The target was an ATP-binding domain-containing protein from Bacillales.

Target sequence: MRYEFEEIKKMIYGFLKSEFHSLGIICKTQVQAREVNQTIKNLSKDVYLLSFDSEEYHEGIIITSTHMAKGLEFDQVIVPFVDEPTYHTELDKSLLYIACTRAMHKFDLLYSGDRTLLLRSE

Starting minibinder sequence: QKHPFILFSFDPETDNVEELFDFFASLFGDKFEELLEENKESLKKSDAKSVMRIFRKAFAKLLA

Predicted structure:
């Protein structure tokens, strides 16, 4: 089990108590998005996986991938799995930028294990 | 030891926009510094919420 899920749960509870209307959990891939959805879908009735099979955008908690999130906006964004195995190429820098800039107000990058080297000055 | 699961966090209620500048500069280096300079006056006038919108537009310019 990835330890960042406990932090995601805390952030979901904060979001639900906030005045925000939309939380985006934006993963690099749809496989990772499905993993997050499986773990947290029972925390709230407003958890929704956005995939190629989805036809509607909903307010609440949207779990998706960067390419599906392109062009969308969220009050708050969480980017999980910001670790070396997931984000390590120059293209991955652009994916992180796209994911973070879906946030209108606040965002958080989460990891467990080996943190990505893309964000270090050294 | 406490193991951080948060690599970076930005909250406009508690954080300075300079932290956000440093974060995006760490991703793109000189390309981002150039965009910061091009948008310098707009960024000086902006609150933290508006800064995210400017950054979104600036990234679109990098792709063009």

All structures were predicted, and every outcome was computed from the modelled interface rather than measured.

Round 1 introduced Phe59→Glu in the binder's third helix, and predicted affinity rose sharply over the starting design. Phe59 had packed against target Tyr97. The glutamate kept that contact, reached target Ile98 and formed a salt bridge with target Arg102, while binder Arg56 no longer showed a close like-charge approach to Arg102. An acid probably suited this site because it offset the neighbouring positive charges. This design became the incumbent.

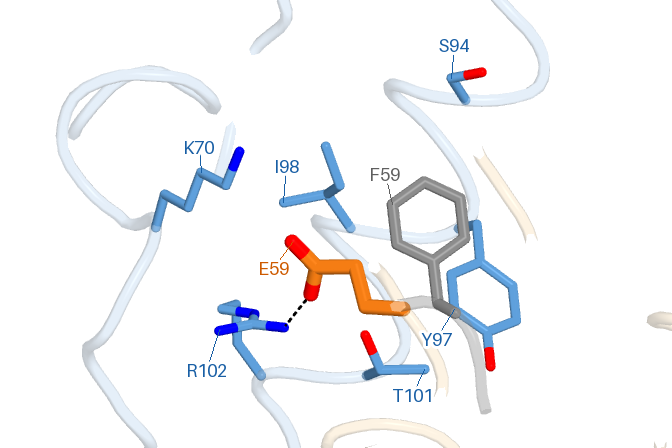
Phe59→Glu near target Tyr97, Ile98 and Arg102, with the old side chain in gray, the new one in orange and target residues in blue. In every panel, a dashed line is a polar contact in that particular model; a bond that most other predictions lack is treated as absent in the text.

Round 2 added Ser26→Ile/Phe28→Met in the first helix, and the modelled interaction became much stronger. Ser26 had only grazed target Leu118 and Leu119, whereas isoleucine packed against Leu119. Met28 lay against target Lys93 and Tyr97, as the phenylalanine had. Between them, binder Leu27 gave up a backbone hydrogen bond to Lys93 and a contact with Leu118, but gained packing on Lys93 and Tyr97. Better nonpolar coverage was a plausible explanation, although neither edit was tested alone. Both were carried forward with Glu59 in the new incumbent.

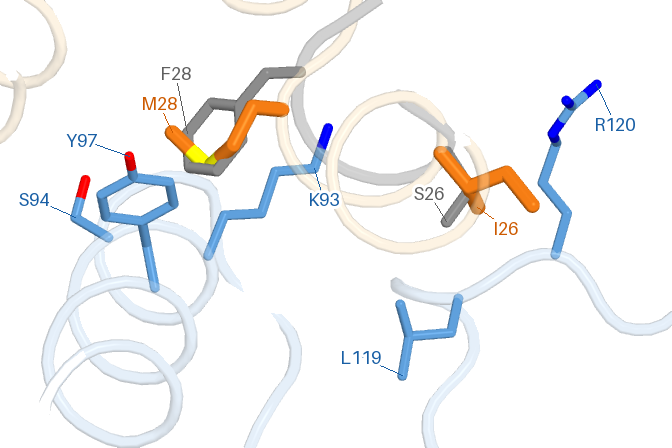
Ser26→Ile/Phe28→Met with target Lys93, Tyr97 and Leu119.

With Leu20→Ile/Glu59→Arg, round 3 ranked far below the incumbent. Ile20, in the first helix, preserved the leucine's contact with target Phe107. Arg59 made hydrogen bonds to target Tyr97 and Thr101, but replaced the salt bridge to Arg102 with a close pairing of positive charges. Repulsion may have outweighed the added bonds, though the isoleucine could also have contributed. Neither edit was kept.

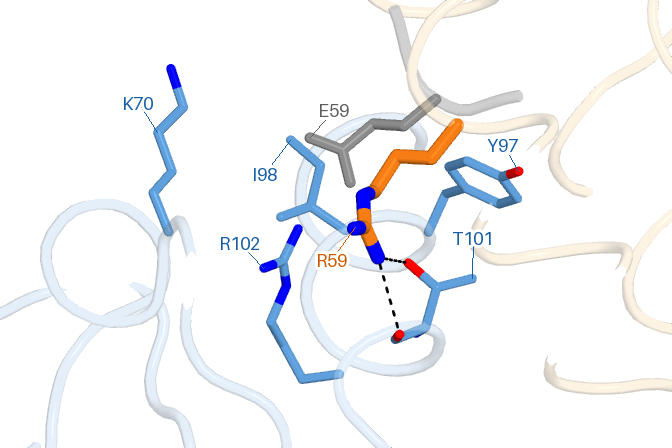
Glu59→Arg with target Tyr97, Thr101 and Arg102.

Round 4 tested Lys49→Tyr in the third helix and left predicted affinity essentially unchanged. The lysine had rested against target His105, and the tyrosine touched both His105 and Met104. This loop of the target apparently accepted either a flexible cation or an aromatic ring, without rewarding the extra contact. The incumbent kept Lys49.

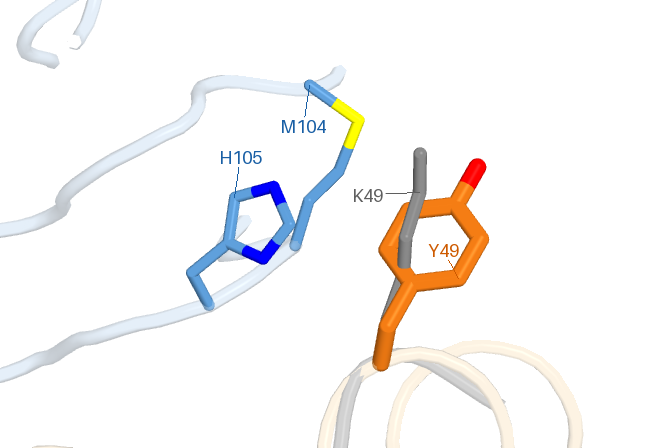
Lys49→Tyr beside target Met104 and His105.

Phe55→Glu, also in the third helix, greatly weakened the modelled interaction in round 5. Phe55 had engaged target Tyr97 through a backbone hydrogen bond. Glutamate retained it and added a further hydrogen bond to Tyr97 and packing on Tyr97 and Thr101. However, binder Leu27 and Met28 lost their packing on target Lys93, and binder Phe32 lost Tyr97. The phenylalanine may have supported the binder's own helical packing, a role poorly served by a charge with no salt-bridge partner. The edit was discarded.

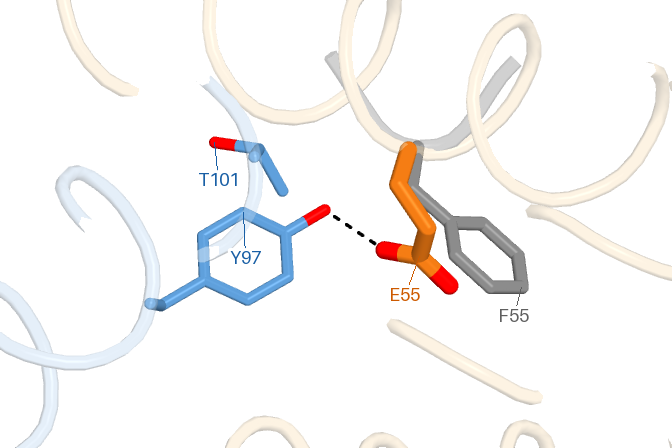
Phe55→Glu beside target Tyr97 and Thr101.

In round 6, Phe10→Arg in the binder's strand lowered predicted affinity substantially. Phe10 had both paired with the backbone of target Phe107 and packed against it. Arginine maintained these contacts and added a hydrogen bond to the backbone of target His105, but binder Met28, Phe32 and Met52 lost contacts with target Lys93, Tyr97 and Ala103, respectively. A charged group was probably a poor substitute for a ring in the hydrophobic cluster around Phe107. Phe10 was retained.

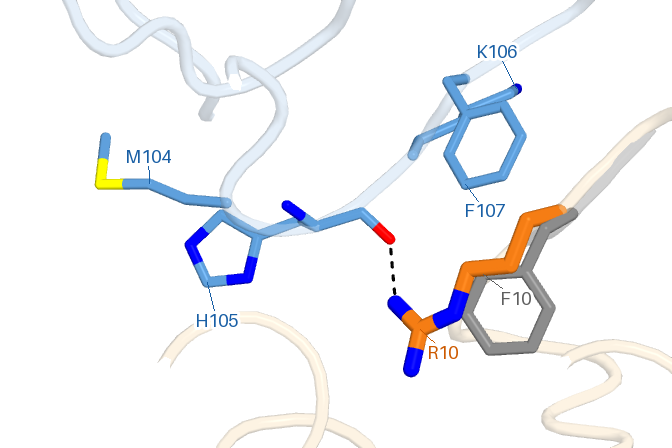
Phe10→Arg with target His105, Lys106 and Phe107.

Round 7 combined Glu59→Arg/Leu63→His in the third helix, and the design ranked much lower. Arg59 formed a salt bridge with target Glu73 and hydrogen bonds to Tyr97 and Thr101, yet again stood close to the positive Arg102. His63 kept the leucine's contact with target Ile98 but lost Ser94. The result was consistent with an unfavourable charge at position 59, even with an acidic partner in reach, although the histidine's share was unknown. The incumbent stood.

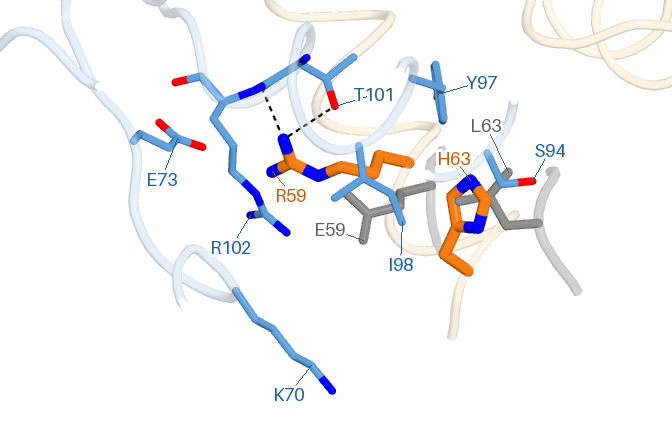
Glu59→Arg/Leu63→His with target Glu73, Ser94, Ile98 and Arg102.

Predicted affinity fell steeply with Pro4→Arg/Leu62→Ile in round 8. Pro4, in the loop before the strand, had only brushed target Glu7, and Arg4 made a backbone hydrogen bond to target Tyr111. Ile62, in the third helix, packed on target Tyr97 as leucine had. Binder Met28 and Phe32 lost their contacts with target Lys93 and Tyr97, respectively, but contacts at the edited sites did not explain the decline. Both edits were dropped.

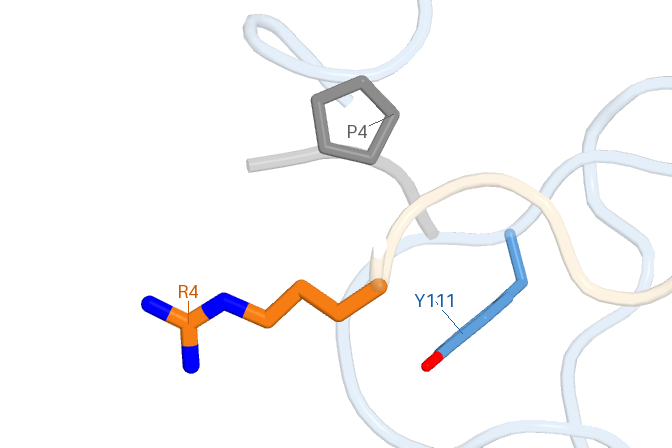
Pro4→Arg near target Tyr111, with the old binder superimposed on the new pose.

Round 9 made the single edit Phe24→Leu in the first helix, and the modelled interaction was far weaker. The phenylalanine had spanned target Tyr97, Cys100, Thr101 and Phe107, linking a helix and a strand of the target. Leucine reached only Tyr97, and binder Leu27 and Met28 also lost their packing on target Lys93. Hydrophobicity alone was evidently insufficient, and the site appeared to need the size and flat shape of the ring. Phe24 stayed.

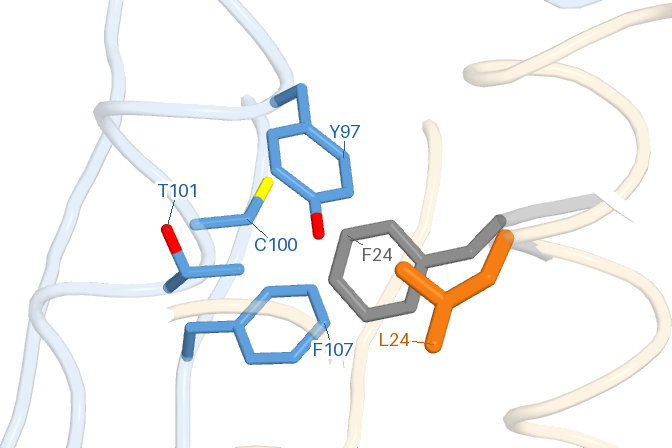
Phe24→Leu with target Tyr97, Cys100, Thr101 and Phe107.

The strand edit Phe8→Tyr ranked about level with the incumbent in round 10. Tyrosine preserved the packing on target Phe107 and the backbone pairing with target Leu109, and also packed against Leu109. With the ring conserved, the added hydroxyl seemed to be accommodated without benefit. The edit was not adopted.

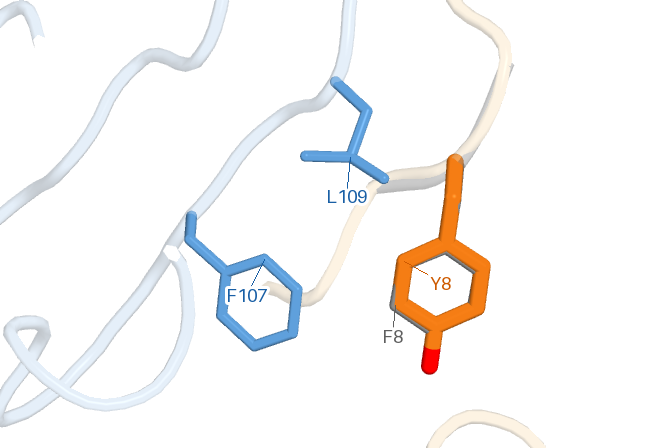
Phe8→Tyr beside target Phe107 and Leu109.

Round 11 placed Leu7→Lys in the same strand, and predicted affinity dropped markedly. Leu7 had nestled among target Val82, Leu109, Tyr111, Arg115 and Leu119 while pairing with the Leu109 backbone. Lysine lost all of this and touched only target Asp108. Binder Phe8 also lost its backbone pairing with Leu109, and binder Ile6 left target Met11 and Leu110. The largely nonpolar pocket, bordered by an arginine, probably could not accept a positive charge, so the strand was displaced. The incumbent was unchanged.

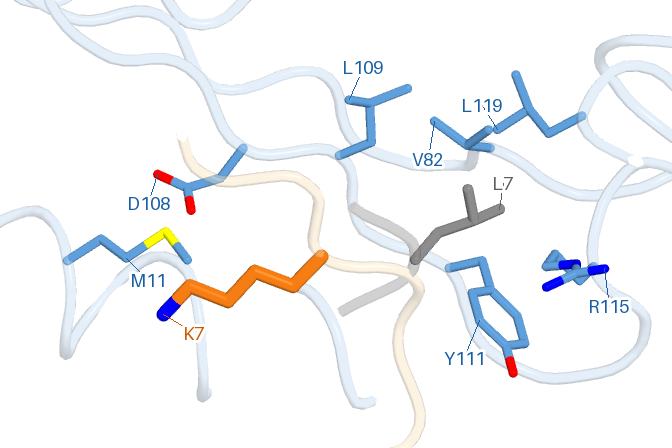
Leu7→Lys with target Val82, Asp108, Leu109, Tyr111 and Leu119.

Phe5→Trp, at the start of the strand, made no appreciable difference to the modelled interaction in round 12. Both residues engaged target Tyr111 through backbone hydrogen bonding. Because that contact did not involve the side chain, a larger ring presumably had little to add. Phe5 remained in place.

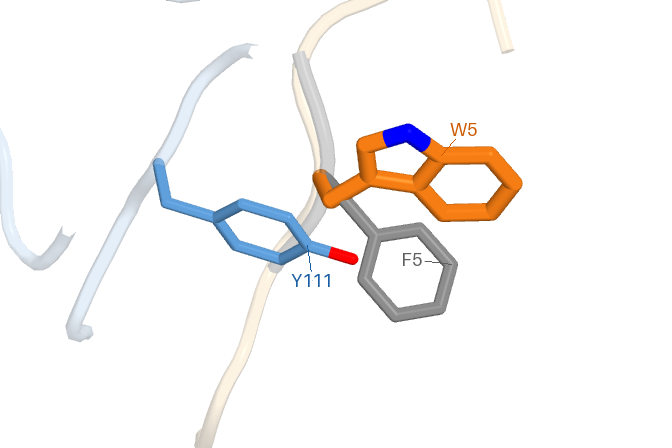
Phe5→Trp beside target Tyr111.

Round 13 paired His3→Leu/Phe10→Lys and ranked far lower. His3, in the N-terminal loop, had made no consistent contact, and leucine only skimmed target Tyr111. Lys10 lost both the packing and the backbone pairing with target Phe107, while adjacent binder Asp11 lost its salt bridge to target Lys106. This end of the strand appeared to have come loose. The edits were not separated, but the result agreed with round 6 in disfavouring a cation at position 10. Neither was retained.

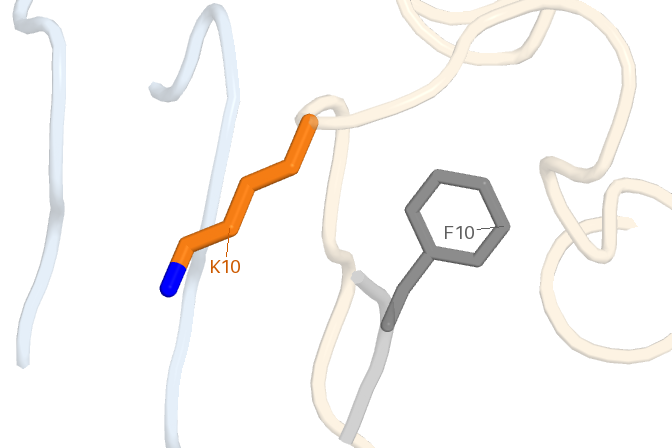
Phe10→Lys, with the old binder superimposed on the new pose and no target residue near enough to be drawn.

In round 14, Leu27→Tyr in the first helix made the modelled interaction considerably weaker. Leucine had fitted among target Lys93, Leu96, Tyr97 and Leu119. Tyrosine kept only the packing on Leu119, along with a new backbone hydrogen bond to Lys93, and binder Met28 lost its contact with Lys93. The longer, more rigid side chain probably did not fit the space occupied by a branched aliphatic one. The incumbent kept Leu27.

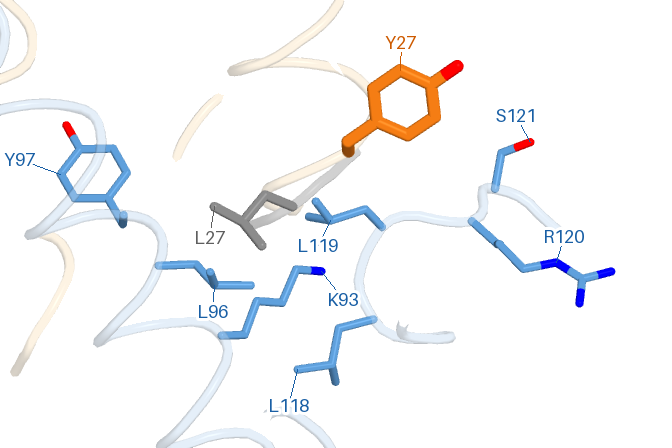
Leu27→Tyr with target Lys93, Leu96, Tyr97 and Leu119.

Round 15 applied Ala48→Phe/Leu63→Ala to the third helix, with a large fall in predicted affinity. Ala48 had scarcely reached target Met104, whereas phenylalanine packed along Met104, His105, Lys106 and Phe107. Ala63 gave up the leucine's contacts with target Ser94 and Ile98, and binder Met52 lost target Ala103. Added bulk near one end of the helix may have shifted it, or truncation at the other may have removed useful packing. The pair was rejected.

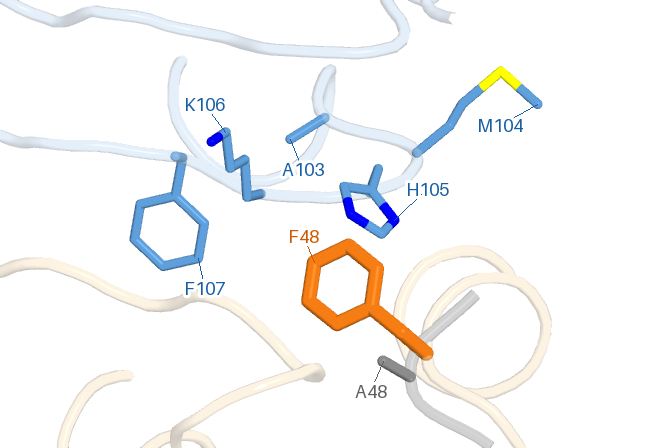
Ala48→Phe with target Met104, His105, Lys106 and Phe107.

The design carrying Ile26→Tyr/Phe32→Trp ranked well below the incumbent in round 16. Tyr26 extended the isoleucine's contact with target Leu119 to Lys93, Leu118 and Arg120, and hydrogen-bonded to the Leu118 backbone. Trp32, in the second helix, lost the phenylalanine's packing on target Tyr97. Binder Arg56 also lost its packing on target Glu73 and came close to the like-charged Arg102. The larger rings may have altered how the helices sat, although neither could be singled out. Both edits were set aside.

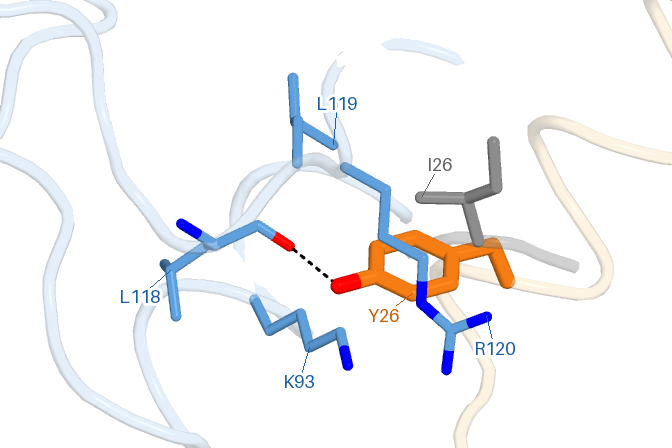
Ile26→Tyr with target Lys93, Leu118, Leu119 and Arg120.

Round 17 introduced Pro12→Ala/Glu59→Tyr, and predicted affinity was much lower. In the loop after the strand, Pro12 had packed on target His105 and Lys106. Alanine lost Lys106 but kept His105 and formed a backbone hydrogen bond with it. Tyr59 packed on target Tyr97 and Ile98 without the salt bridge to Arg102. As in round 1, a ring seemed less suitable here than an acid, though removing the proline may also have loosened the loop. The incumbent was retained.

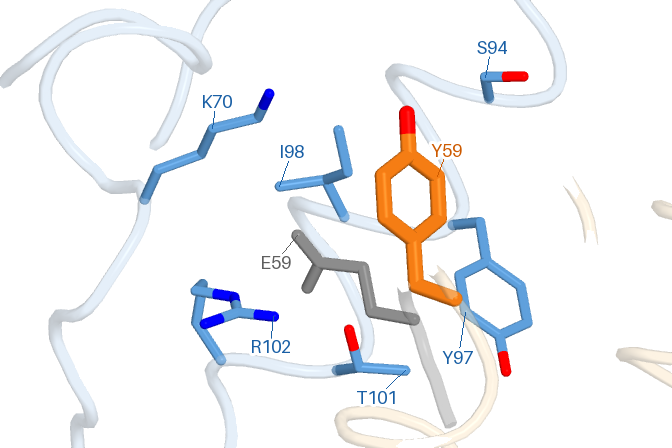
Glu59→Tyr with target Tyr97, Ile98 and Arg102.

The modelled interaction weakened greatly with Leu7→Ser/Glu59→Phe in round 18. Ser7 maintained backbone pairing with target Leu109 and added hydrogen bonds, but no longer packed on Val82, Leu109 or Leu119. Phe59 touched target Thr101 and lost both Ile98 and the Arg102 salt bridge. Rounds 1 and 11 suggested that each edit could have contributed, one by removing the acid and the other by leaving a nonpolar pocket underfilled. Neither was carried forward.

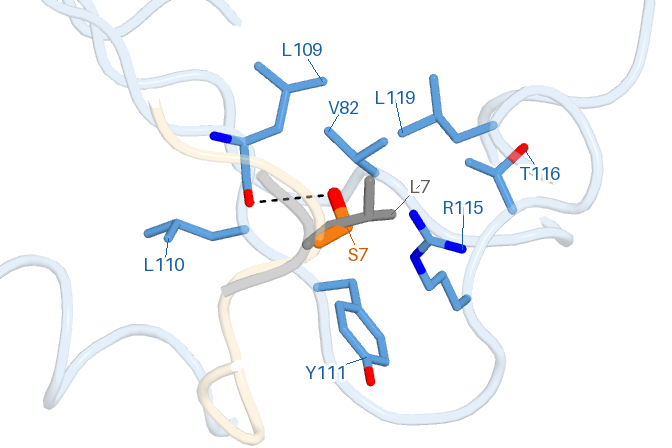
Leu7→Ser with target Val82, Leu109, Tyr111, Arg115 and Leu119.

Round 19 tested Phe8→Val/Leu62→Phe, which ranked far lower. Val8 kept the backbone pairing with target Leu109 and packed against it, but did not reach target Phe107. Phe62 made only glancing contact with target Tyr97, on which the leucine had packed. Since tyrosine had been tolerated at position 8, losing the ring was a plausible cause, but a poor fit at position 62 was also possible. The incumbent stood.

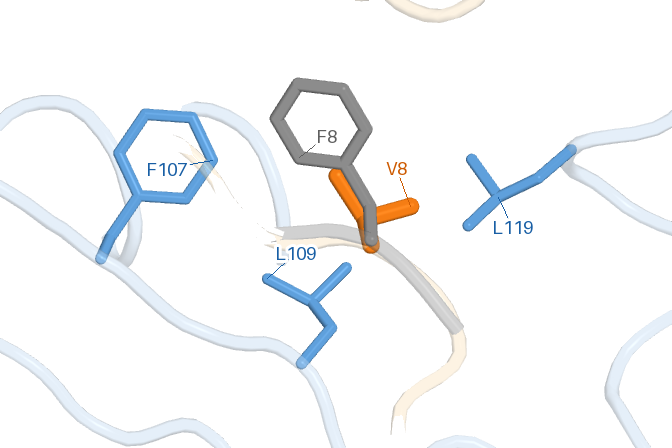
Phe8→Val with target Phe107, Leu109 and Leu119.

The best design overall was that of round 2, carrying Ser26→Ile/Phe28→Met/Phe59→Glu. It ranked far above the starting design, and its interface was predicted with confidence.

Final sequence: QKHPFILFSFDPETDNVEELFDFFAILMGDKFEELLEENKESLKKSDAKSVMRIFRKAEAKLLA

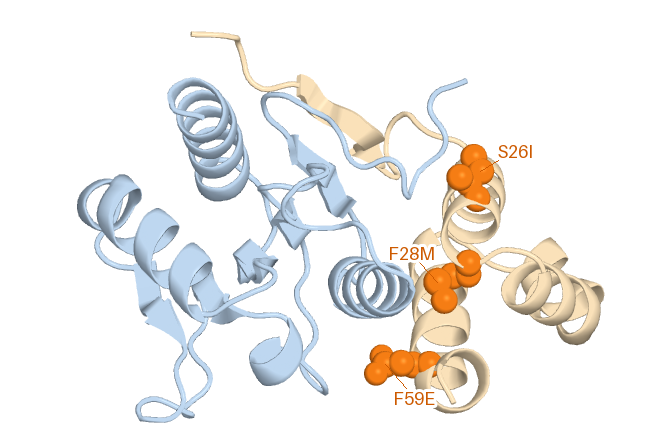
The final complex, with the target in pale blue, the binder in pale orange and side chains differing from the start as orange spheres.

Taken together, the predictions favoured a binder strand paired with the backbone of target Phe107, Leu109 and Tyr111. On that strand they favoured leucine at position 7 for the pocket by target Val82 and Leu119, and aromatic rings at positions 8 and 10 against target Phe107. In the first helix they favoured Phe24 spanning target Tyr97 to Phe107, Leu27 against target Leu96 and Tyr97, and the combination of Ile26 and Met28 by target Leu119 and Lys93. In the third helix they favoured keeping Phe55 and placing an acid at position 59 opposite target Arg102, with binder Arg56 paired to target Glu73. Binder positions 5, 8 and 49 tolerated the aromatic replacements tried, without predicted gain.

The predictions argued against positive charge at binder positions 7, 10 and 59, an acid at 55, a smaller side chain at 24 and a bulky ring at 27. Extra hydrogen bonds or contacts often accompanied lower-ranked designs, many of which lost packing around target Lys93 and Tyr97. The modelled interface therefore favoured well-fitted nonpolar side chains and a complementary charge at Arg102 over simply adding contacts.